# A self-study guide to a nanobody interface on a RelE/ParE family toxin

The target is a type II toxin-antitoxin system toxin of the RelE/ParE family, from Algoriphagus; the sequence shown may be one domain of it. The binder is a nanobody, a single antibody domain that usually meets its target through three loops, CDR1, CDR2 and CDR3. No laboratory affinity measurements underlie anything here: structures and outcomes alike are computed predictions.

Target sequence: MASEYDVTWTDFAEKQLDMIFDYYLLEAGHGIARKIVLNLIRKVEILKSFPETGQIEHLLPDEFRYLVEGNYKILYFIDSKSVVVIDVFDTRRNHTGIKRALE

Starting nanobody sequence: EVQLQASGGGLVQPGGSLRLSCAASGIKRKIYMMSWYRQAPGKQREVVATIFISGPPYYQDSVEGRFTISRDMAKNTVYLQMNSLKPEDTAVYFCNAVVINAGPEEYWGQGTQVTVSS

The predicted pose of the binder on its target:
Amino acid sequence: MASEYDVTWTDFAEKQLDMIFDYYLLEAGHGIARKIVLNLIRKVEILKSFPETGQIEHLLPDEFRYLVEGNYKILYFIDSKSVVVIDVFDTRRNHTGIKRALE
Amino acid sequence: EVQLQASGGGLVQPGGSLRLSCAASGIKRKIYMMSWYRQAPGKQREVVATIFISGPPYYQDSVEGRFTISRDMAKNTVYLQMNSLKPEDTAVYFCNAVVINAGPEEYWGQGTQVTVSS
């Protein structure tokens, strides 16, 4: 029987979703923007039952992992029975999420 | 169990106003965004307005300036203030919620009829 983890998003990670929505709202319209954000949220839901599904982020301690959805990397860490999503970023751009995790 | 209860529809004359409410119950997690959609007879359902945790709300071009979406975060309730109503606003209005950390991540309410007719 798999135990369920509490999955939460930091304020920074939620703001990253807002920025992604706003970007696609302008570039492709509401429907596409909504679909992209829903896909990211849906991808994270897997972690409730399978928190170790993501790949280990080798620039950080072993509790830090990531998932890939489309062009986006979803960075999270595992702490006891909690999964905390700390960043969502475009893999083709530089991001500060890894630095925030170290802080 | 998550439920969305939409209310506030009715019959109104052109130029009139209505205020729709959508109360979310059973949600113990954060609602990421809430939207109002509408579906007129013989047409596809379309987004009317969306409100986020932060940032400005989104409005469909045909309603911007006339409709205002707002929410009460303590009550998990979203509102749609509809002013200067036109016959083309006649539709069943549905609320939608996207929830972070829940499965399913998306919920739909029952519709409320808005009829704008002289």
């Amino acid at each position: 029987m798999a135990s369920e983890y509490d999955v939460t998003w930091t304020d920074f990670a939620e703001k990253q979703l807002d920025m992604i929505f706003d970007y696609y709202l302008l570039e492709a319209g509401h429907g596409i923007a909504r679909k992209i954000v829903l896909n990211l949220i849906r991808k994270v839901e897997i972690l409730k039952s399978f928190p170790e599904t993501g790949q280990i982020e080798h620039l950080l301690p072993d509790e830090f992992r990531y998932l890939v959805e489309g062009n986006y990397k979803i960075l999270y860490f595992i702490d006891s029975k909690s999964v905390v999503v700390i960043d969502v970023f475009d893999t083709r751009r530089n991001h500060t999420g890894i630095k925030r995790a170290l802080e | 169990e998550v439920q969305l209860q939409a209310s506030g529809g009715g019959l109104v004359q052109p130029g009139g106003s209505l205020r729709l409410s959508c109360a979310a119950s059973g949600i113990k997690r954060k609602i990421y965004m809430m939207s109002w959609y509408r579906q007129a007879p013989g047409k596809q359902r379309e987004v009317v307005a969306t409100i986020f945790i932060s940032g400005p709300p989104y409005y469909q071009d045909s309603v911007e300036g006339r409709f205002t979406i707002s929410r009460d975060m303590a009550k998990n309730t979203v509102y749609l203030q509809m002013n200067s109503l036109k016959p083309e606003d006649t539709a069943v209005y549905f609320c939608n919620a996207v929830v972070i950390n829940a499965g399913p991540e998306e919920y739909w309410g029952q519709g409320t009829q808005v009829t704008v007719s002289s």

Residues are numbered sequentially along each chain, not by an antibody numbering scheme.

In the starting model, CDR1 and CDR2 lie over target helix residues. The binder's Lys30 pairs its charge with the target's Glu14, Tyr32 touches Leu17 and Val37 and hydrogen-bonds to Asp18, and Met33 and Phe52 meet Phe21. Thr50 hydrogen-bonds to His30, which Tyr58 also covers along with Leu25. CDR3 reaches the other side of the site: Val98 meets Leu38, Ile100 sits against Trp9, Glu14 and Ile41, and Glu105 and Glu106 form salt bridges with Arg42 and Arg34.

Each step tests replacements on the baseline, meaning the best design so far.

## Step 1

Problem: The baseline receives p.Lys30Asn in CDR1 and p.Tyr58Pro in CDR2. Does predicted binding rise or fall?

Solution: Predicted binding is greatly reduced, and the baseline stays as it is. Lys30 contacts the target's Glu14 and forms a salt bridge with it, while Tyr58 covers Leu25 and His30. The model finds no reliable placement for the variant, so its new contacts can't be read. A likely factor is that proline lacks tyrosine's aromatic ring, but the two replacements are not separated.

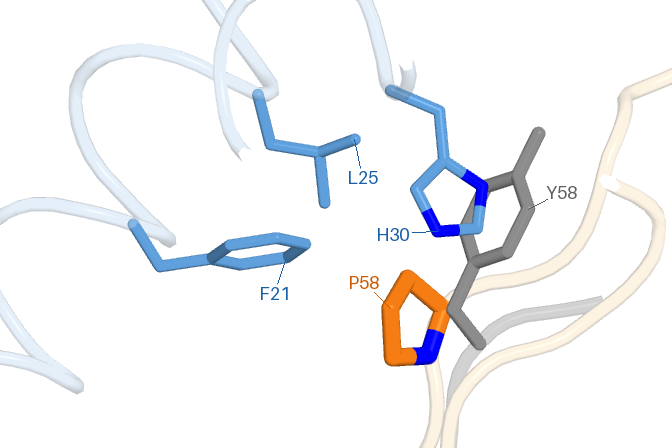
Close-up of p.Tyr58Pro with the target's Phe21, Leu25 and His30; the old side chain is gray, the new one orange and the target's residues blue. The close-ups each come from a single predicted structure, whose polar contacts are dashed; the discussion ignores those that don't recur across predictions.

## Step 2

Problem: Two CDR3 residues change together, p.Asn96Gln and p.Val98Ala. Both are modest in chemical terms. Is the design more or less likely to bind?

Solution: It is much less likely to bind, by the model, and the baseline is kept. Asn96 hydrogen-bonds to the target's Arg34, and Val98 rests against Leu38. No trustworthy arrangement emerges for the variant. Alanine offers less nonpolar surface to Leu38, which may contribute, although glutamine's share is unknown.

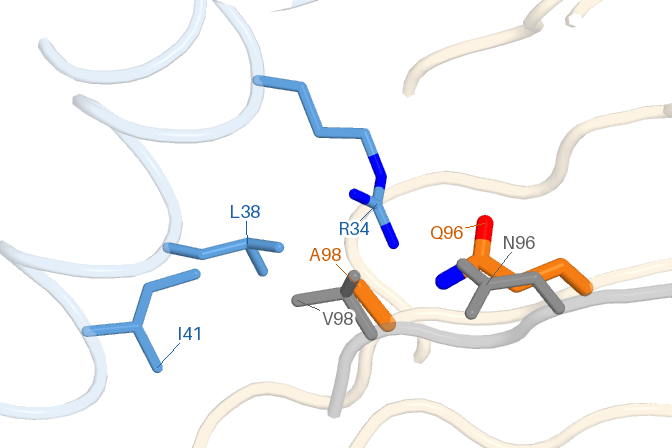
Close-up of p.Val98Ala and p.Asn96Gln with the target's Arg34, Leu38 and Ile41.

## Step 3

Problem: In CDR2, p.Thr50Ala removes a hydroxyl and p.Tyr58Asp exchanges an aromatic ring for a short acid. How does the pair rank?

Solution: It ranks far worse in the predictions, so the baseline is unchanged. Thr50 hydrogen-bonds to the target's His30, and Tyr58 lies against the same histidine and Leu25. The variant's pose is too uncertain to show what replaces these contacts. Alanine's side chain cannot make the hydrogen bond, a plausible part of the loss, but the aspartate arrives at the same time.

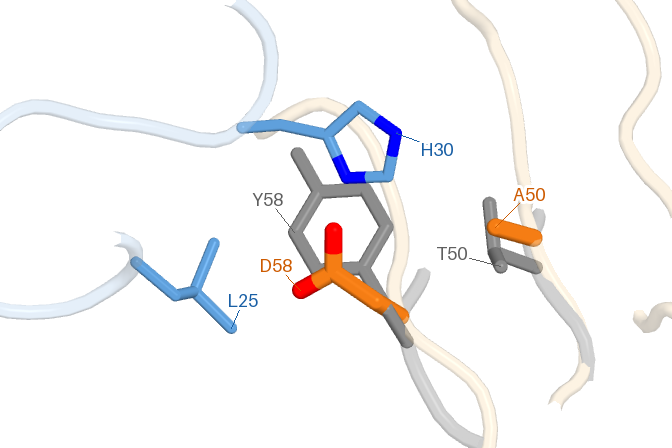
Close-up of p.Tyr58Asp and p.Thr50Ala with the target's Leu25 and His30.

## Step 4

Problem: The replacements are p.Tyr32Phe in CDR1, which removes one hydroxyl, and p.Phe52Pro in CDR2, which removes an aromatic ring. Does the design score above or below the baseline?

Solution: It scores above the baseline in the predictions and becomes the new baseline, carrying both replacements. Tyr32 gives up its hydrogen bonds to the target's Asp18, yet Phe32 still covers Leu17, Asp18 and Val37. Phe52 loses its contact with Phe21, and Pro52 has no lasting one. Elsewhere, Lys30 gains a salt bridge with Asp11 and Glu105 reaches Leu38. A fully nonpolar ring may suit Leu17 and Val37, but the gain belongs to the pair.

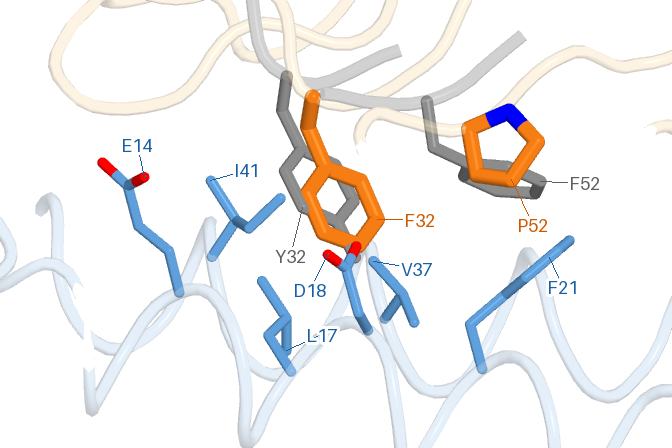
Close-up of p.Tyr32Phe and p.Phe52Pro with the target's Glu14, Leu17, Asp18, Phe21, Val37 and Ile41.

## Step 5

Problem: Now p.Tyr58Arg in CDR2 and p.Gly103Arg in CDR3 each bring in a long, positively charged side chain. What happens to predicted binding?

Solution: It is sharply reduced, and the baseline stands. Tyr58 covers the target's Leu25 and His30, while Gly103 lies only lightly against Glu45 and Lys48. The model cannot place the variant with confidence. Arginine swaps an aromatic ring for a charge beside nonpolar Leu25, a possible reason for the drop, though the second arginine may matter as much.

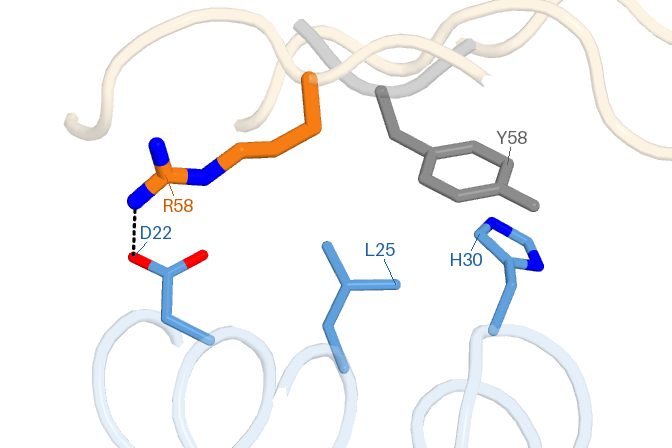
Close-up of p.Tyr58Arg with the target's Asp22, Leu25 and His30.

## Step 6

Problem: Both replacements enlarge a nonpolar side chain: p.Phe32Trp in CDR1 and p.Ala102Leu in CDR3. Does more surface help?

Solution: No, the variant ranks far worse by the model, and the baseline is retained. The contacts at the two sites do not explain this. Trp32 keeps Phe32's neighbors, the target's Leu17, Asp18 and Val37, and adds Phe21 and a hydrogen bond to Asp18. Leu102 has only light contact with Glu45 and Lys48. Losses appear nearby: Met33 leaves Arg34, Ile100 leaves Glu14 and Glu105 leaves Leu38. The added bulk may disturb these neighbors.

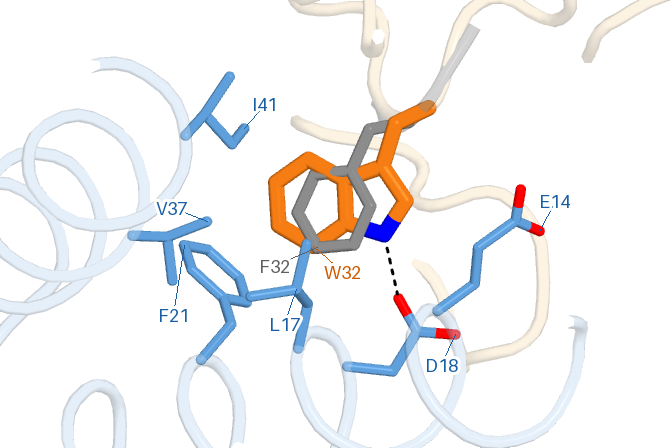
Close-up of p.Phe32Trp with the target's Glu14, Leu17, Asp18, Phe21, Val37 and Ile41.

## Step 7

Problem: Two small polar residues of CDR2 are exchanged, by p.Thr50Ile and p.Ser54Lys. Is the result more likely to bind?

Solution: It is far less likely to bind, by the model, and the baseline does not move. Thr50 hydrogen-bonds to the target's His30, and Ser54 to Asp18. The variant yields no dependable pose. Isoleucine's side chain cannot hydrogen-bond to His30, which may count against it. Lysine's charge could in principle suit Asp18, so Ser54's role stays unclear.

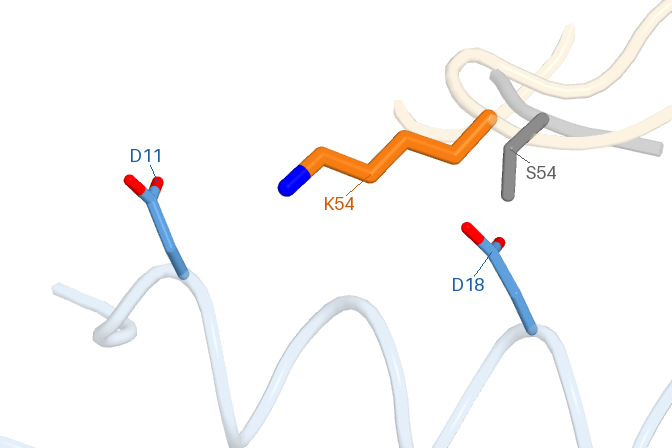
Close-up of p.Ser54Lys with the target's Asp11 and Asp18.

## Step 8

Problem: The step combines p.Ser35Asn in CDR1 with p.Glu106Pro in CDR3, where an acid gives way to a side chain with no charge. How does it fare?

Solution: Predicted binding is greatly reduced, leaving the baseline in place. Ser35 only grazes the target's His30, whereas Glu106 forms a salt bridge with Arg34 and also contacts Leu38. The modelled position of the variant is unreliable. Proline's side chain has nothing polar to offer Arg34, a reasonable suspect, though Asn35 is not cleared.

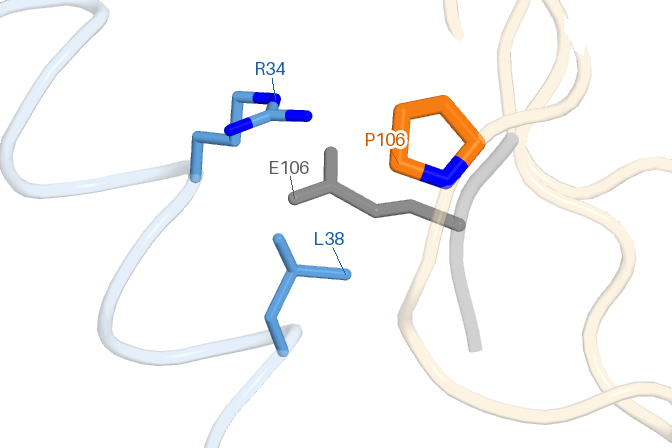
Close-up of p.Glu106Pro with the target's Arg34 and Leu38.

## Step 9

Problem: Here p.Ser35Asp in CDR1 adds an acid, and p.Glu106Asp in CDR3 keeps the acid but shortens it. Does the extra negative charge pay off?

Solution: The design ranks worse in the predictions, a plain loss rather than a large one, and the baseline remains. Yet Asp35 and Asp106 both form salt bridges with the target's Arg34, where only Glu106 did before. Thr50 also touches His30, and Asn96 hydrogen-bonds to Arg34. Against that, residues 105 and 106 both lose Leu38. On balance, the contacts do not settle why the score falls.

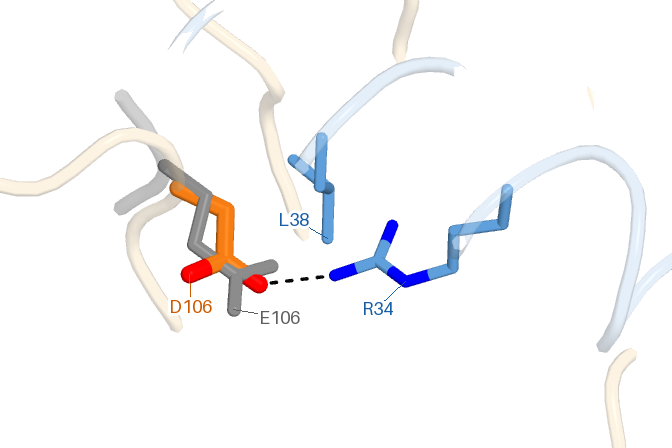
Close-up of p.Glu106Asp with the target's Arg34 and Leu38.

## Step 10

Problem: A charged side chain enters CDR1 through p.Phe32Lys, while p.Glu105Met removes a charge from CDR3. Which way does the score go?

Solution: The variant scores far below the baseline, which is kept, by the model's estimate. Phe32 covers the target's Leu17, Asp18 and Val37; Glu105 touches Leu38, Ile41 and Arg42. No convincing pose is found after the change. Placing lysine's charge against nonpolar Leu17 and Val37 is probably unfavorable, but Met105 could share the blame.

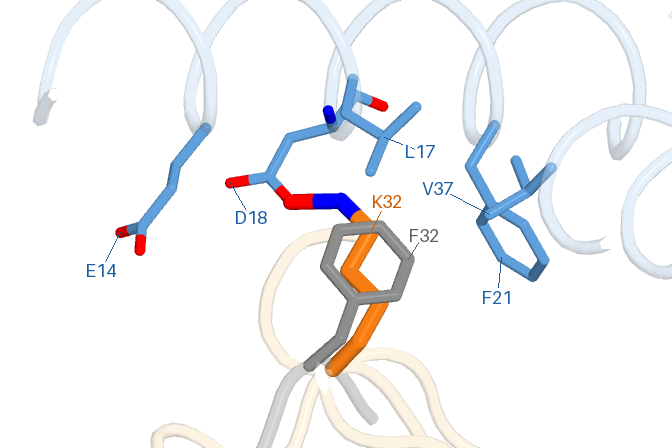
Close-up of p.Phe32Lys with the target's Glu14, Leu17, Asp18, Phe21 and Val37.

## Step 11

Problem: In CDR1, p.Met33Val shortens a nonpolar side chain; in CDR3, p.Ala102Tyr adds a large aromatic one. Does the trade improve the design?

Solution: It does not: predicted binding is much reduced, and the baseline holds. Val33 still meets the target's Phe21 but loses Met33's contact with Arg34, perhaps because it is shorter. Tyr102 moves from light contact with Glu45 to touching Asp6, and Asn101 loses Val7. Phe32 and Pro52 gain Phe21, and Thr50 gains contact with His30, so new contacts do not guarantee a better score.

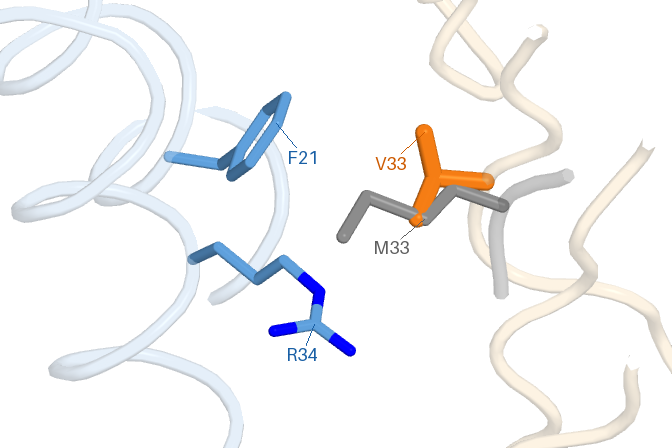
Close-up of p.Met33Val with the target's Phe21 and Arg34.

## Step 12

Problem: The pair is p.Ser35Arg in CDR1, from small and neutral to large and positive, and p.Gly103Ser in CDR3. Better or worse than the baseline?

Solution: Far worse, in the model's ranking, so neither replacement is carried forward. Ser35 makes slight contact with the target's His30, and Gly103 with Glu45 and Lys48. The variant has no pose firm enough to interpret. Arg35 would bring positive charge near the target's Arg34, and like charges repel, which may explain part of the loss.

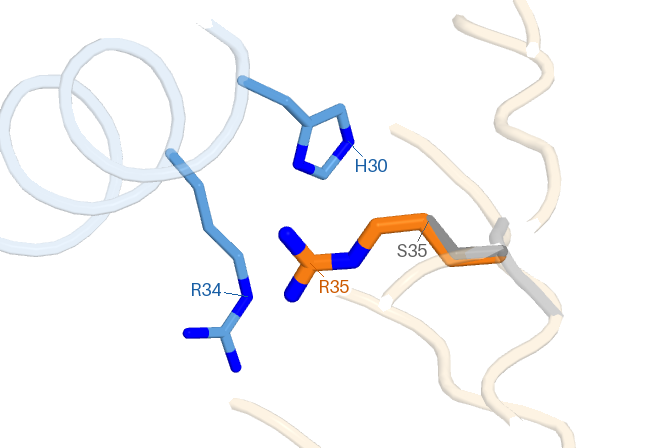
Close-up of p.Ser35Arg, with the variant laid onto the earlier design's pose, and the target's His30 and Arg34.

## Step 13

Problem: A proline leaves CDR2 through p.Pro56Asn, and another enters CDR3 through p.Glu105Pro. What is the effect?

Solution: Predicted binding is improved, and both replacements pass into the new baseline. Residue 56 has no lasting target contact before or after. Pro105 touches the same target residues as Glu105: Leu38, Ile41 and Arg42. Ile53 gains Asp18 and Ala102 gains Lys48, while Lys30 loses its salt bridge with Asp11. An uncharged side chain may suit Leu38 and Ile41 better, though the pair is not separated.

## Step 14

Problem: Consider p.Ile53Tyr in CDR2 and p.Glu106Asn in CDR3, the latter removing a negative charge. Does the ranking shift?

Solution: Hardly: predicted binding is about unchanged, and the baseline is kept. Ile53 touches the target's Asp18, but Tyr53 has no stable contact. Glu106 gives up its salt bridge with Arg34 and its contact with Leu38, while Asn106 hydrogen-bonds to Arg34. Asn96 adds another hydrogen bond to that arginine. These polar contacts may offset the lost charge pairing.

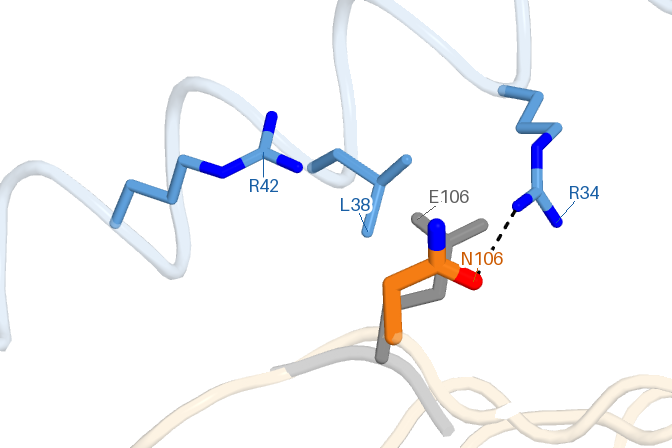
Close-up of p.Glu106Asn with the target's Arg34, Leu38 and Arg42.

## Step 15

Problem: Two small changes are made: p.Tyr58Ala in CDR2 cuts back a side chain, and p.Gly103Ser in CDR3 adds a hydroxyl. Is the design still as likely to bind?

Solution: It is much less likely to bind, by the model, and the baseline stays. Ala58 still reaches the target's Leu25 and His30 and even meets Phe21, but with far less side chain, which may weaken the contact. Residue 103 loses its backbone hydrogen bond to Glu45. Met33 also leaves Phe21, Ile53 leaves Asp18 and Ile100 leaves Ile41. Gains by Arg29, Phe32 and Thr50 do not rescue the score.

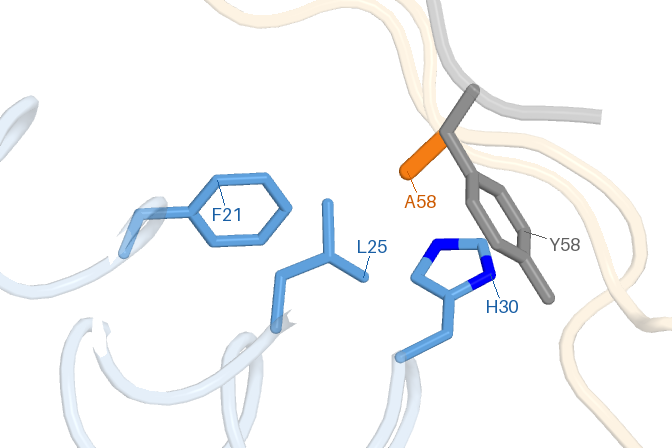
Close-up of p.Tyr58Ala with the target's Phe21, Leu25 and His30.

## Step 16

Problem: CDR2 receives p.Pro52Leu and p.Tyr58Trp, the second trading one aromatic residue for a larger one. Where does the variant rank?

Solution: It ranks about level with the baseline in the predictions, so the baseline is not replaced. Trp58 keeps Tyr58's contacts with the target's Leu25 and His30, perhaps because it too is aromatic. Leu52 retains Pro52's contact with Phe21 and adds Asp18, while Ile53 loses Asp18.

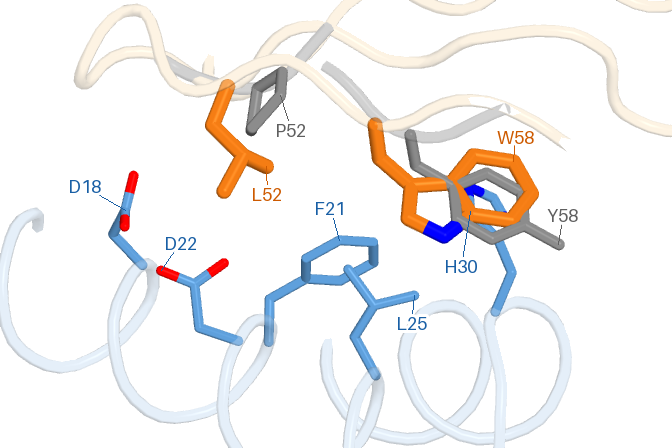
Close-up of p.Tyr58Trp and p.Pro52Leu with the target's Asp18, Phe21, Asp22, Leu25 and His30.

## Step 17

Problem: CDR3 takes p.Gly103Lys, adding a long positive side chain, and p.Pro105Met, adding a flexible nonpolar one. Does predicted binding hold up?

Solution: No, it drops by a large margin, and the baseline remains. Met105 touches the same target residues as Pro105: Leu38, Ile41 and Arg42. Gly103's backbone hydrogen bond to Glu45 disappears, and Lys103 has no steady contact. Repulsion between Lys103 and the target's Lys48 is one possible cause. Ala102 also loses Lys48, and Glu106 loses Leu38, despite new contacts from Asn96 and Asn101.

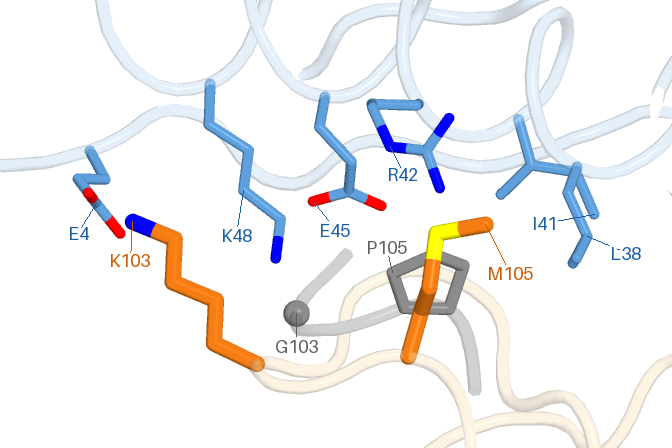
Close-up of p.Pro105Met and p.Gly103Lys with the target's Glu4, Leu38, Ile41, Arg42, Glu45 and Lys48.

## Step 18

Problem: At the middle of CDR3, p.Ile100Leu swaps two nonpolar residues of equal size, and p.Asn101Gly removes a side chain. Does either direction win out?

Solution: The design ranks better in the predictions, and both replacements enter the new baseline. Leu100 meets the same target residues as Ile100: Trp9, Glu14 and Ile41. Residue 101 has only faint contacts either way. Glu106 gains a salt bridge with Arg42, while Pro105 loses Leu38. The added charge pairing may help, but the contacts explain the gain only partly and cannot divide it between the two.

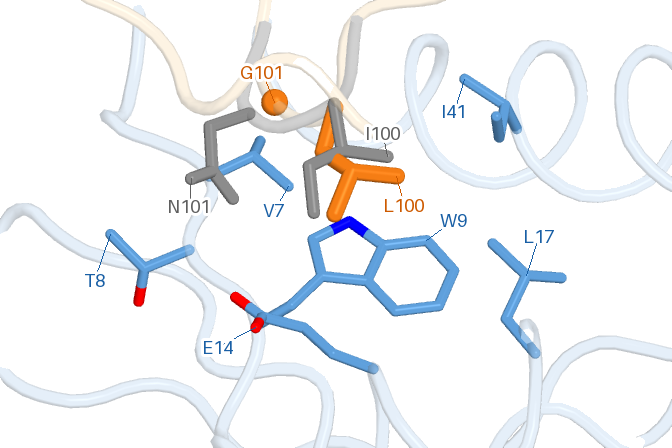
Close-up of p.Ile100Leu and p.Asn101Gly with the target's Val7, Thr8, Trp9, Glu14, Leu17 and Ile41.

## Step 19

Problem: An aromatic residue goes into each of two loops, with p.Lys30Tyr in CDR1 and p.Ile53Phe in CDR2. Is the new design favored?

Solution: Neither favored nor disfavored: its predicted binding is about unchanged, and the baseline stays. Tyr30 still touches the target's Glu14 but cannot form Lys30's salt bridge. Phe53 lacks Ile53's contact with Asp18, and Leu100 loses Glu14. Tyrosine's remaining contact may partly compensate, but the level score is not fully explained.

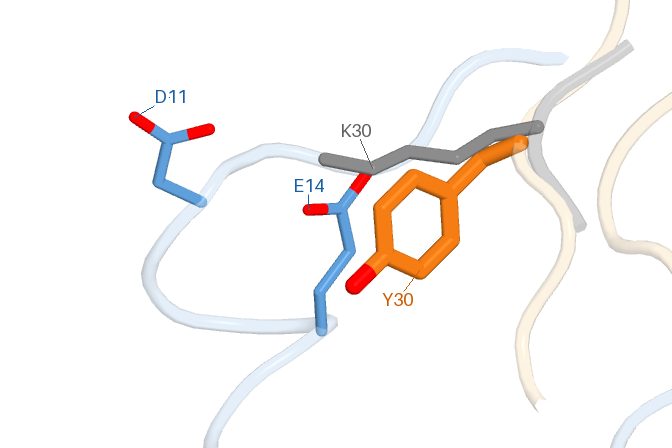
Close-up of p.Lys30Tyr with the target's Asp11 and Glu14.

## The overall best design

The best design is the baseline set in step 18. It carries p.Tyr32Phe, p.Phe52Pro, p.Pro56Asn, p.Ile100Leu, p.Asn101Gly and p.Glu105Pro, and it ranks far better than the starting design by the model.

Best nanobody sequence: EVQLQASGGGLVQPGGSLRLSCAASGIKRKIFMMSWYRQAPGKQREVVATIPISGNPYYQDSVEGRFTISRDMAKNTVYLQMNSLKPEDTAVYFCNAVVLGAGPPEYWGQGTQVTVSS

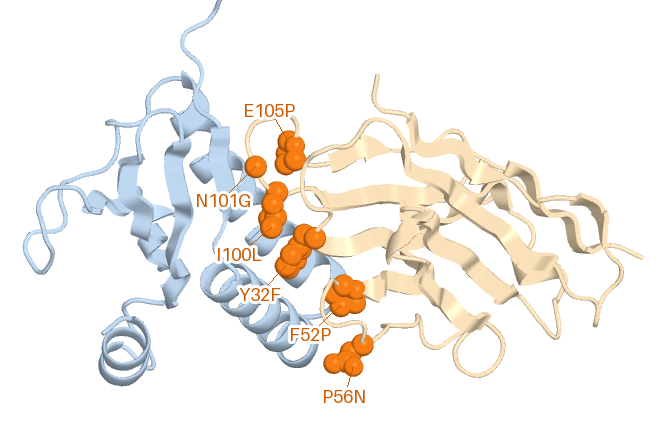
The whole final complex, with the target pale blue, the binder pale orange and the side chains that differ from the start shown as orange spheres.

## What this target wants from a binder

The predictions favor a nonpolar center with matched polar contacts around it. Over the target's Leu17 and Val37, position 32 does best as phenylalanine; the tryptophan and lysine variants both fall far behind. Over Leu25 and His30, position 58 favors an aromatic residue: tryptophan holds level, while the variants with proline, aspartate, arginine and alanine all drop sharply. In CDR3, leucine at 100 sits well against Trp9 and Ile41, and proline at 105 beats glutamate, while both methionine variants fail badly. All these changes came in pairs, so each lesson is a tendency.

Among polar contacts, position 106 needs a side chain that can engage Arg34. Glutamate does so and also reaches Arg42, asparagine holds level, and the proline variant collapses. Threonine at 50 hydrogen-bonds to His30, and both variants lacking it rank far worse. Lysine at 30 pairs with Glu14, yet tyrosine holds level, so that charge looks useful rather than essential.

The predictions advise against changing Gly103, since every variant with arginine, serine or lysine there loses heavily, though always alongside another replacement. Larger residues at 102 and any tested change at Ser35 also accompany losses. Positions 52 and 53 look more tolerant. Finally, a longer list of contacts is not enough: several variants gain contacts and still rank worse.